# Reading a nanobody interface on a DUF433 protein

The target is a DUF433 domain-containing protein from Truepera sp., possibly just one domain of it. Our binder is a nanobody, numbered sequentially along its chain rather than by an antibody scheme.

Target sequence: MAIALEPIPLPLTADEHGVVRVTGTRVPIDFIVYDYRNGATAEDIVEHYPTLKLSDVHAVLSYYLEHRREVDAYVAEQEGLANAKRHEVERAYQRKDLRERLLARLQNPPPDSSR

Starting nanobody: QVQLQESGGGLVQAGGSLTLSCAVSGLTDDIYGVGWFRQAPGKEREFVAAILEFLGLTYYTDSVKGRFTISRDNAKNTVFLQMNSLKPEDTAVYYCAASRSANPAGSRQPEKYNYWGQGTQVTVSS

Modelled complex:
């Protein structure tokens, strides 16, 4: 009689925006993959992201090693989205900063504001 | 290049079942998702279901949840849409589509799909 082993649940959850995180945390799978690619051990990763359980990090790395093609593609797409968002934020900041400096000159009040 | 061939469409009575198949062939190294869309006469093409390589994630439009099941074979060459408890409003041409996006966001959006089949007719009579 063969003994059936119960599978270990994969601790990854996709949210409504397609971001995949370690279940019960805010840590994206991307961060674990980046650390691993840079030579981090599972213990190093837990030290870097203390909300993670060591067992969960091992489960994620095991999944990554067996599914590199699709995980690498997912991570690359998330990287592209993050770069695009950073560019948008930088442009918005530049417009806001220019407008703030113009308004300060025209009104001539101190820039300080109450807390 | 990627080719998609749907099969399994036909005429079925309300309450019946059909299984649609989508054979995916060609240079599939960068395909990370397969979806089913449908188009009824005079309506826009609408999302039905999708299955992704990443985590094996599946998505369904609300009107088919609990009735339709998307799945794939072990070799990932064929994607199936099991349609149960069919209703007359499920009548449409069903299209299989493949995406180069590995991101679960956009899996419901037809513009995120790069390759399309020619469609198979599903007709549900009362």
């Amino acid at each position: 009689m063969a003994i059936a082993l119960e599978p270990i649940p994969l601790p990854l959850t996709a949210d409504e925006h397609g971001v995949v995180r370690v279940t019960g945390t805010r840590v994206p799978i991307d961060f674990i993959v980046y650390d691993y690619r840079n030579g981090a051990t599972a213990e190093d990763i837990v030290e870097h992201y203390p909300t993670l359980k060591l067992s969960d990090v091992h489960a994620v790395l095991s999944y990554y090693l067996e599914h590199r093609r699709e995980v690498d593609a997912y991570v690359a797409e998330q990287e592209g989205l993050a770069n695009a968002k950073r560019h948008e934020v930088e442009r918005a900041y530049q417009r806001k900063d220019l407008r703030e400096r113009l308004l300060a000159r025209l009104q001539n009040p101190p820039p300080d504001s109450s807390r | 290049q990627v080719q998609l061939q749907e099969s399994g469409g036909g005429l079925v009575q309300a309450g019946g079942s059909l299984t649609l198949s989508c054979a995916v062939s060609g240079l599939t190294d960068d395909i990370y998702g397969v979806g089913w869309f449908r188009q009824a006469p005079g309506k826009e093409r609408e999302f039905v279901a999708a299955i992704l390589e990443f985590l094996g994630l599946t998505y369904y439009t609300d009107s088919v949840k609990g009735r339709f099941t998307i799945s794939r074979d072990n070799a990932k060459n064929t994607v199936f849409l099991q349609m149960n408890s069919l209703k007359p409003e499920d009548t449409a041409v069903y299209y299989c589509a493949a995406s180069r996006s590995a991101n679960p966001a956009g899996s419901r959006q037809p513009e995120k799909y790069n390759y399309w089949g020619q469609g198979t007719q599903v007709t549900v009579s009362s």

The site has a helical face, carrying the target's Tyr63, Arg69, Glu70, Ala73, Tyr74, Glu77 and Gln78, and a strand region with Leu12, Ala14, Gly18 and Val20. The nanobody's CDR1 lies by Arg69, while CDR2 and CDR3 each touch both regions.

All structures and binding effects here are computed, and only experiments could confirm them. Each step mutates the working design, the best nanobody so far, and is judged against it.

## Step 1: p.Ser101Gly + p.Pro104Ile

Could these CDR3 mutations give the binder a tighter hold on the target?

Result: No, the predicted hold is far looser. In the working design, Ser101 hydrogen-bonds to the target's Glu77, and Pro104 rests against its Gly18 and Tyr74. The variant has no reliable pose. Glycine lacks the hydroxyl and isoleucine lacks proline's rigid ring, so either could unsettle the loop.

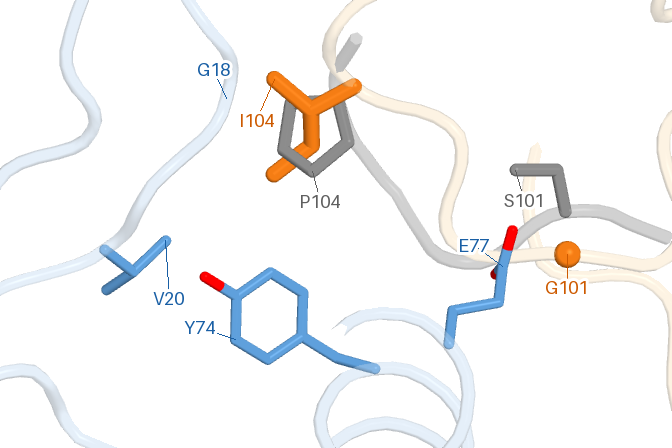
p.Ser101Gly + p.Pro104Ile overlaid on the earlier pose near target Gly18, Tyr74 and Glu77, with old side chains gray, new ones orange and target residues blue. Each close-up shows one of several predicted models, with close polar atoms joined by dashes; the text counts only contacts that most of the models share.

## Step 2: p.Ile31Tyr + p.Glu53Thr

Does this pair, in CDR1 and CDR2, damage binding?

Result: It does; predicted binding suffers badly. Ile31 only grazes the target's Arg69, whereas Glu53 forms a salt bridge with it while lying against the like-charged Glu70. The variant cannot be placed with confidence, so we cannot separate the effect of a bulky tyrosine from that of the threonine.

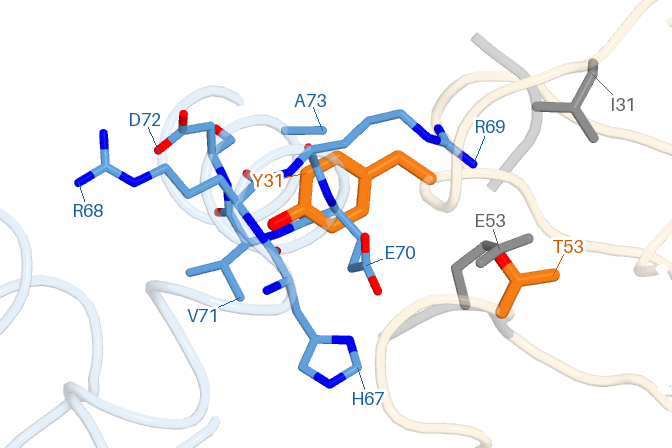
p.Ile31Tyr + p.Glu53Thr overlaid on the earlier pose near target Arg69 and Glu70.

## Step 3: p.Ser101Gly + p.Pro104Val

Would this combination count as affinity maturation?

Result: No, it sharply erodes predicted affinity. Again no dependable pose replaces the bond to target Glu77 and the packing on Gly18 and Tyr74. Valine is smaller than isoleucine, but that brings no rescue while glycine occupies position 101.

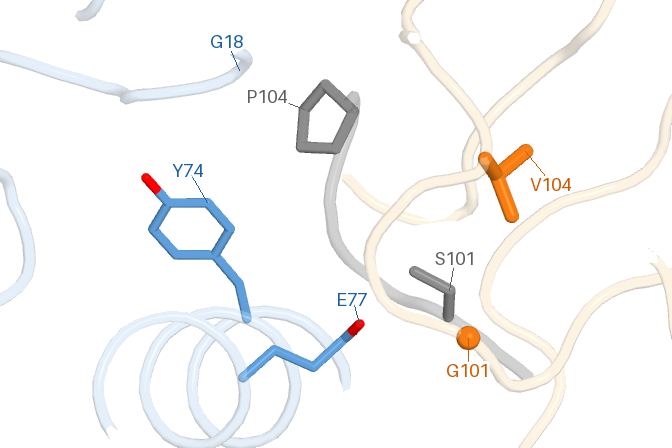
p.Ser101Gly + p.Pro104Val overlaid on the earlier pose near target Gly18, Tyr74 and Glu77.

## Step 4: p.Ala102Trp + p.Asn103Glu

Do these CDR3 neighbors improve binding, or are they a liability?

Result: They are a serious predicted liability. Ala102 fits against the target's Ala73 and Tyr74, Asn103 hydrogen-bonds to its Gln78, and both backbones bond to Glu77. The variant's position is uncertain. Tryptophan may be too large here, and the new glutamate may be repelled by Glu77.

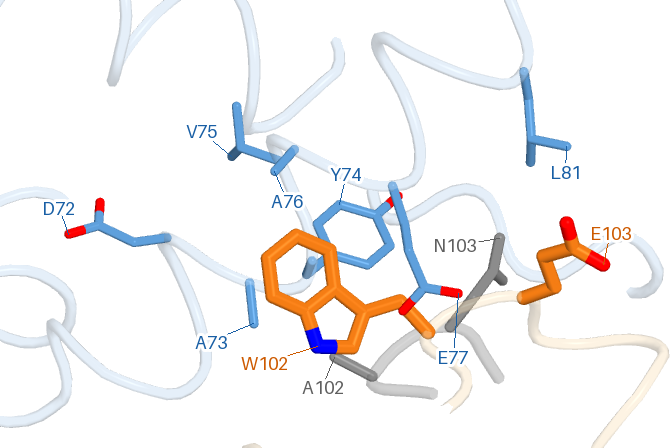
p.Ala102Trp + p.Asn103Glu overlaid on the earlier pose near target Ala73, Tyr74 and Glu77.

## Step 5: p.Asp29Met + p.Leu55Arg

Could these mutations tighten the nanobody's grip?

Result: No, the modelled grip is much weaker. Asp29 in CDR1 makes a backbone hydrogen bond to the target's Arg69. Leu55 in CDR2 nestles among its Leu12, Val20 and Tyr63, with a backbone bond to Tyr63. No convincing complex emerges; a charge in that greasy patch is a plausible cause, though methionine may contribute.

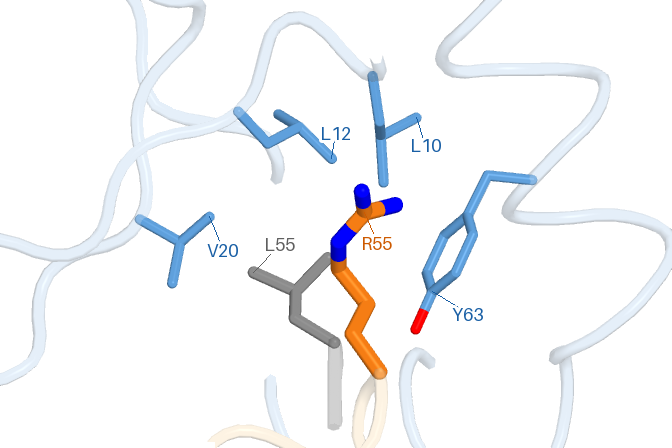
p.Leu55Arg overlaid on the earlier pose near target Leu12, Val20 and Tyr63.

## Step 6: p.Leu57Met + p.Ser101Asn

Do these two substitutions harm binding?

Result: They do; computed binding falls steeply. Leu57 in CDR2 leans on the target's Ala14, and Ser101 bonds to its Glu77. Methionine stays hydrophobic and asparagine stays polar, yet the variant finds no trustworthy pose. Shape and reach may matter as much as chemical class.

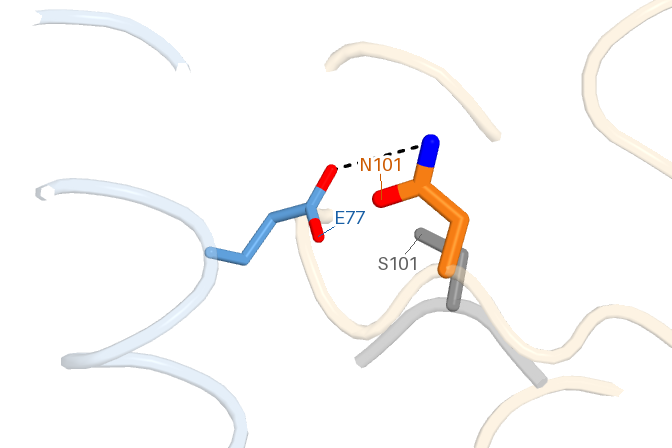
p.Ser101Asn beside target Glu77.

## Step 7: p.Asp29Asn + p.Tyr32His

Would this CDR1 pair mature affinity?

Result: No, predicted affinity declines. Asn29 keeps the backbone bond to the target's Arg69. Tyr32, however, spans its Arg69, Glu70 and Ala73, while the smaller His32 reaches only Ala73. Reduced packing is a likely explanation, although losing a negative charge near Arg69 could also count.

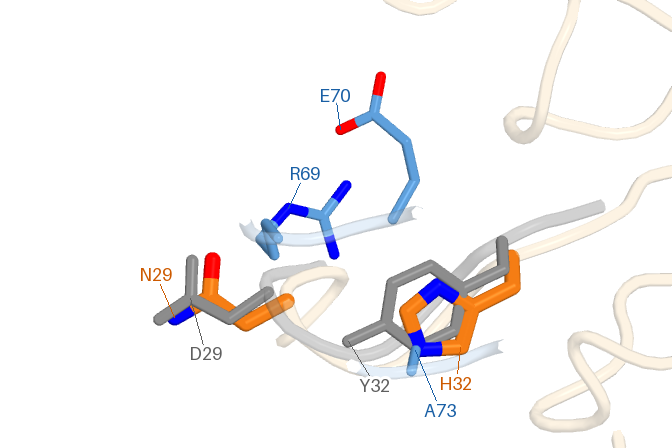
p.Asp29Asn + p.Tyr32His beside target Arg69, Glu70 and Ala73.

## Step 8: p.Pro104Ser

Is serine at this CDR3 position an asset or a liability?

Result: It is a major predicted liability. Proline sits against the target's Gly18 and Tyr74, but serine merely brushes His17 and Gly18. The binder's Ala102 also loses its contact with Tyr74. This lone mutation suggests that proline both supplies packing and shapes the loop, which would fit steps 1 and 3.

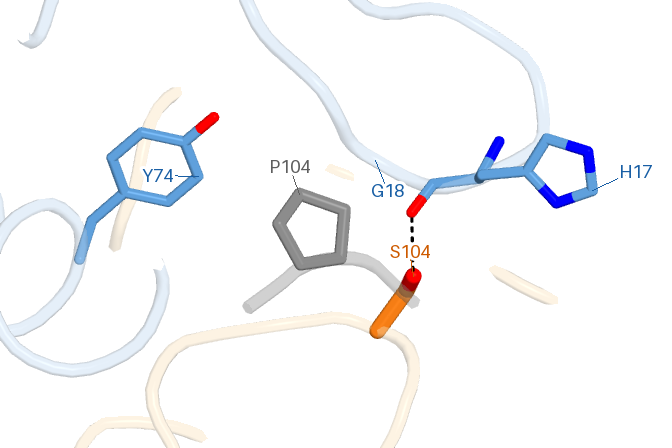
p.Pro104Ser beside target His17, Gly18 and Tyr74.

## Step 9: p.Leu57Arg

Could arginine here in CDR2 give a firmer hold?

Result: No, the expected hold is far weaker. Leu57's only partner is the target's Ala14, yet replacing it leaves no credible pose. A long, charged side chain probably suits this nonpolar spot poorly. Even a modest contact can be sensitive to change.

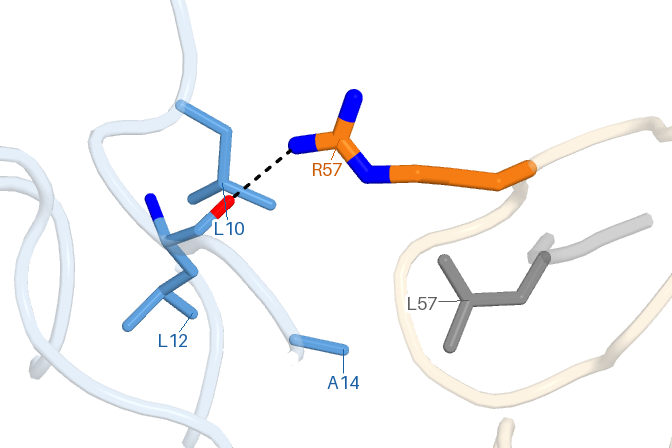
p.Leu57Arg beside target Leu10, Leu12 and Ala14.

## Step 10: p.Leu55Pro + p.Ser101Leu

Does this pairing damage binding?

Result: It does; predicted binding suffers heavily, and no pose is well supported. Proline has no backbone NH and cannot reach as far as leucine toward the target's Leu12, Val20 and Tyr63. Leucine at 101 cannot replace serine's hydrogen bond to Glu77. Either change could be responsible.

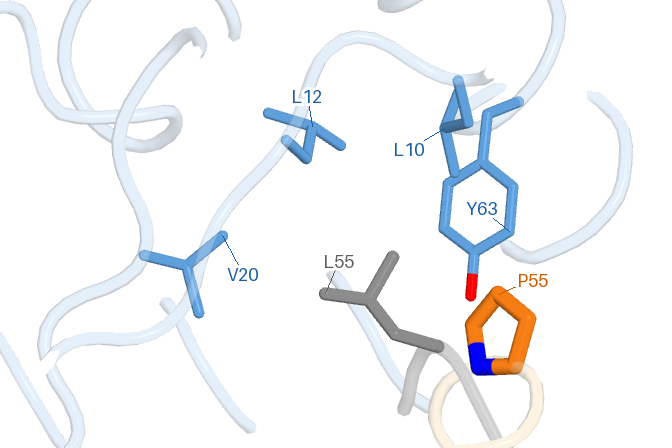
p.Leu55Pro overlaid on the earlier pose near target Leu12, Val20 and Tyr63.

## Step 11: p.Glu53Ser + p.Asn103Arg

Would these CDR2 and CDR3 mutations count as affinity maturation?

Result: Yes, predicted affinity rises, and both enter the working design. Ser53 gives up the salt bridge to the target's Arg69 but still touches Glu70, now without a like charge. Arg103 preserves asparagine's contacts with Glu77 and Gln78 and extends to Leu81. The binder's Asp29 loses its backbone bond to Arg69.

Relieved repulsion and added packing may outweigh the losses, though we cannot divide the credit. The Arg69 bridge from position 53 is evidently dispensable here.

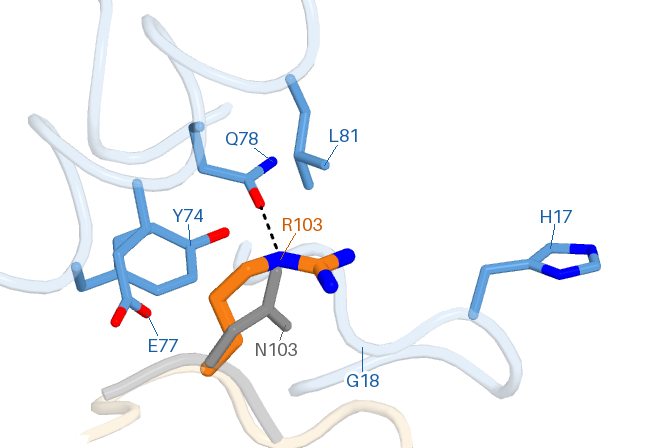
p.Asn103Arg beside target Glu77, Gln78 and Leu81.

## Step 12: p.Phe54Ile

Does this CDR2 mutation improve binding, or is it a liability?

Result: It improves predicted binding and is carried forward. Phenylalanine touches the target's Val20, Ile29, Tyr63, Val71 and Tyr74, whereas isoleucine retains only Tyr74. The contacts do not explain the gain. Perhaps the ring is crowded, and a smaller hydrophobic group sits more comfortably.

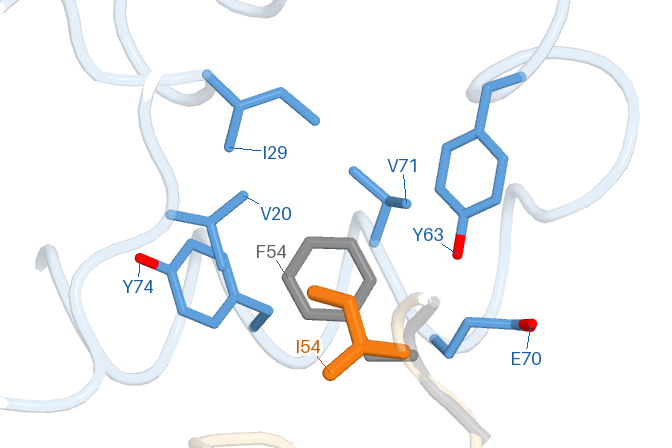
p.Phe54Ile among target Val20, Ile29, Tyr63, Val71 and Tyr74.

## Step 13: p.Ser53Arg + p.Gly106Ala

Could these mutations give the binder a tighter hold?

Result: Yes, the computed hold is tighter, and both join the working design. Arg53 keeps serine's contact with the target's Glu70 and adds a salt bridge to it. The binder's Asp30 also gains a salt bridge with Arg69. Better charge matching is a reasonable inference. Neither glycine nor alanine at 106 in CDR3 steadily touches the target, but an effect on loop shape remains possible.

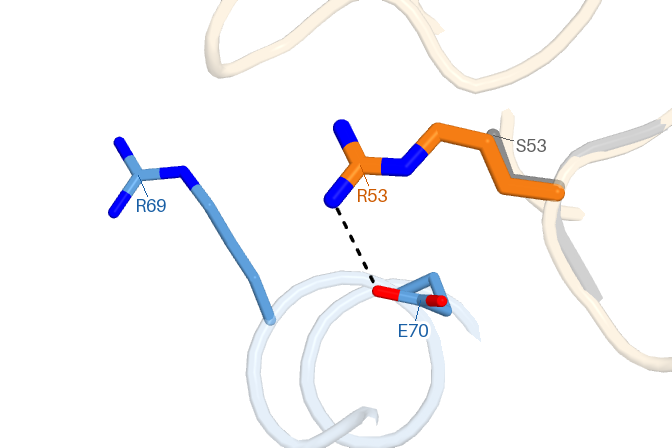
p.Ser53Arg beside target Arg69 and Glu70.

## Step 14: p.Asp30Tyr + p.Leu55Lys

Do these CDR1 and CDR2 changes hurt binding?

Result: They do; modelled binding is far poorer, with no secure placement. Tyrosine cannot make Asp30's salt bridge to the target's Arg69, and lysine brings a charge to where Leu55 meets Leu12, Val20 and Tyr63. This echoes step 5, though again position 55 does not change alone.

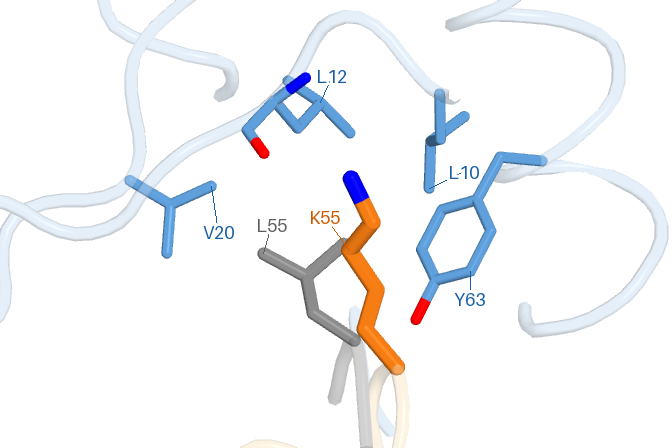
p.Leu55Lys overlaid on the earlier pose near target Leu12, Val20 and Tyr63.

## Step 15: p.Asp29Gln + p.Ala102Arg

Would this pair be an affinity-maturing change?

Result: No, it greatly erodes predicted affinity. In the working design, Asp29 rests on the target's Arg69 and Ala102 lies against Ala73 and Tyr74. The variant lacks a reliable pose. Despite the nearby target glutamates, arginine may be too bulky for position 102; losing Asp29's charge may also matter.

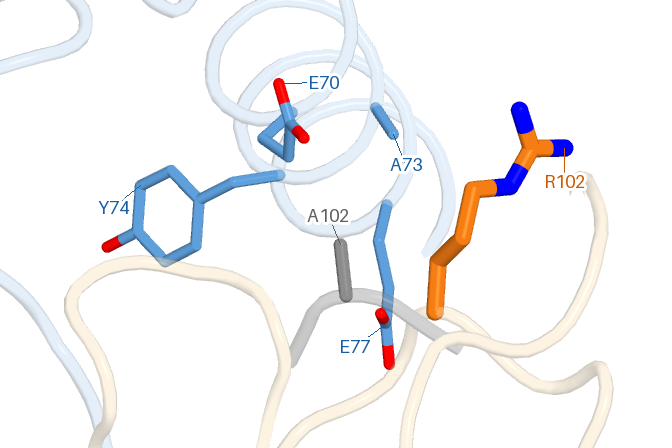
p.Ala102Arg beside target Glu70, Ala73, Tyr74 and Glu77.

## Step 16: p.Asp29Asn + p.Ile54Asn

Do these two asparagines help or hinder?

Result: They are predicted to hinder binding severely. Asp29 touches the target's Arg69 and Ile54 its Tyr74, but the variant's contacts cannot be read with confidence. Asn29 still permits a pose in step 7, on a different background, so suspicion leans toward the polar amide in position 54's hydrophobic surroundings.

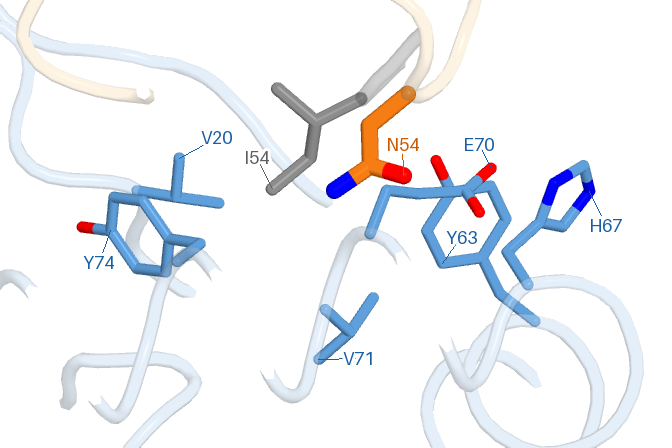
p.Ile54Asn overlaid on the earlier pose near target Val20, Tyr63, Val71 and Tyr74.

## Step 17: p.Ala102Ser

Could serine at this CDR3 position tighten the hold?

Result: No, the predicted hold stays similar, so the working design keeps alanine. Serine preserves the packing on the target's Ala73 and Tyr74 and the backbone bond to Glu77, and adds a hydrogen bond to the backbone of Glu70. That bond may only repay the cost of taking a hydroxyl out of water.

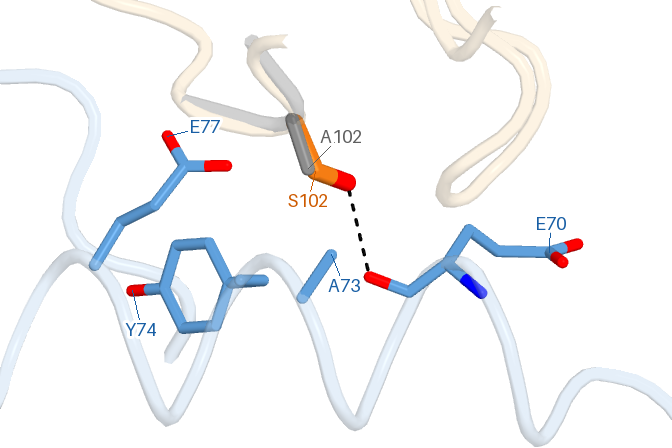
p.Ala102Ser beside target Glu70, Ala73, Tyr74 and Glu77.

## The resulting nanobody

The best design comes from step 13 and carries p.Glu53Arg + p.Phe54Ile + p.Asn103Arg + p.Gly106Ala. It is predicted to bind far better than the starting nanobody, with a confidently modelled interface.

Final nanobody: QVQLQESGGGLVQAGGSLTLSCAVSGLTDDIYGVGWFRQAPGKEREFVAAILRILGLTYYTDSVKGRFTISRDNAKNTVFLQMNSLKPEDTAVYYCAASRSARPAASRQPEKYNYWGQGTQVTVSS

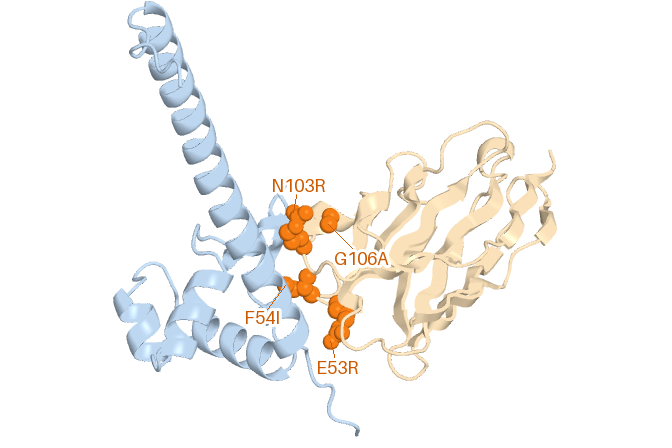
The whole final complex, with the target pale blue, the binder pale orange and side chains that differ from the start as orange spheres.

## What does this target want from a binder?

Along the helical face, the predictions favor matched charges: the binder's Asp30 opposite the target's Arg69, and Arg53 opposite Glu70. Binder Asp29 rests on Arg69, and the broad ring of Tyr32 covers Arg69, Glu70 and Ala73.

In CDR2 they favor aliphatic side chains: Ile54 against the target's Tyr74, Leu55 among Leu12, Val20 and Tyr63, and Leu57 on Ala14.

In CDR3 they favor Ser101 bonding to the target's Glu77, a small alanine or serine at 102, the long Arg103 lying along Glu77 and Leu81, and Pro104 against Gly18 and Tyr74. The backbones of binder residues 102 and 103 also grip Glu77.

The clearest changes to avoid, each tested alone, are serine at 104 and arginine at 57. Paired mutations argue less directly against charge or proline at 55, a polar group at 54, bulk at 102 and replacing Ser101. Finally, the predictions seem to reward fit over sheer contact, since shrinking position 54 helps while an extra hydrogen bond at 102 makes no clear difference.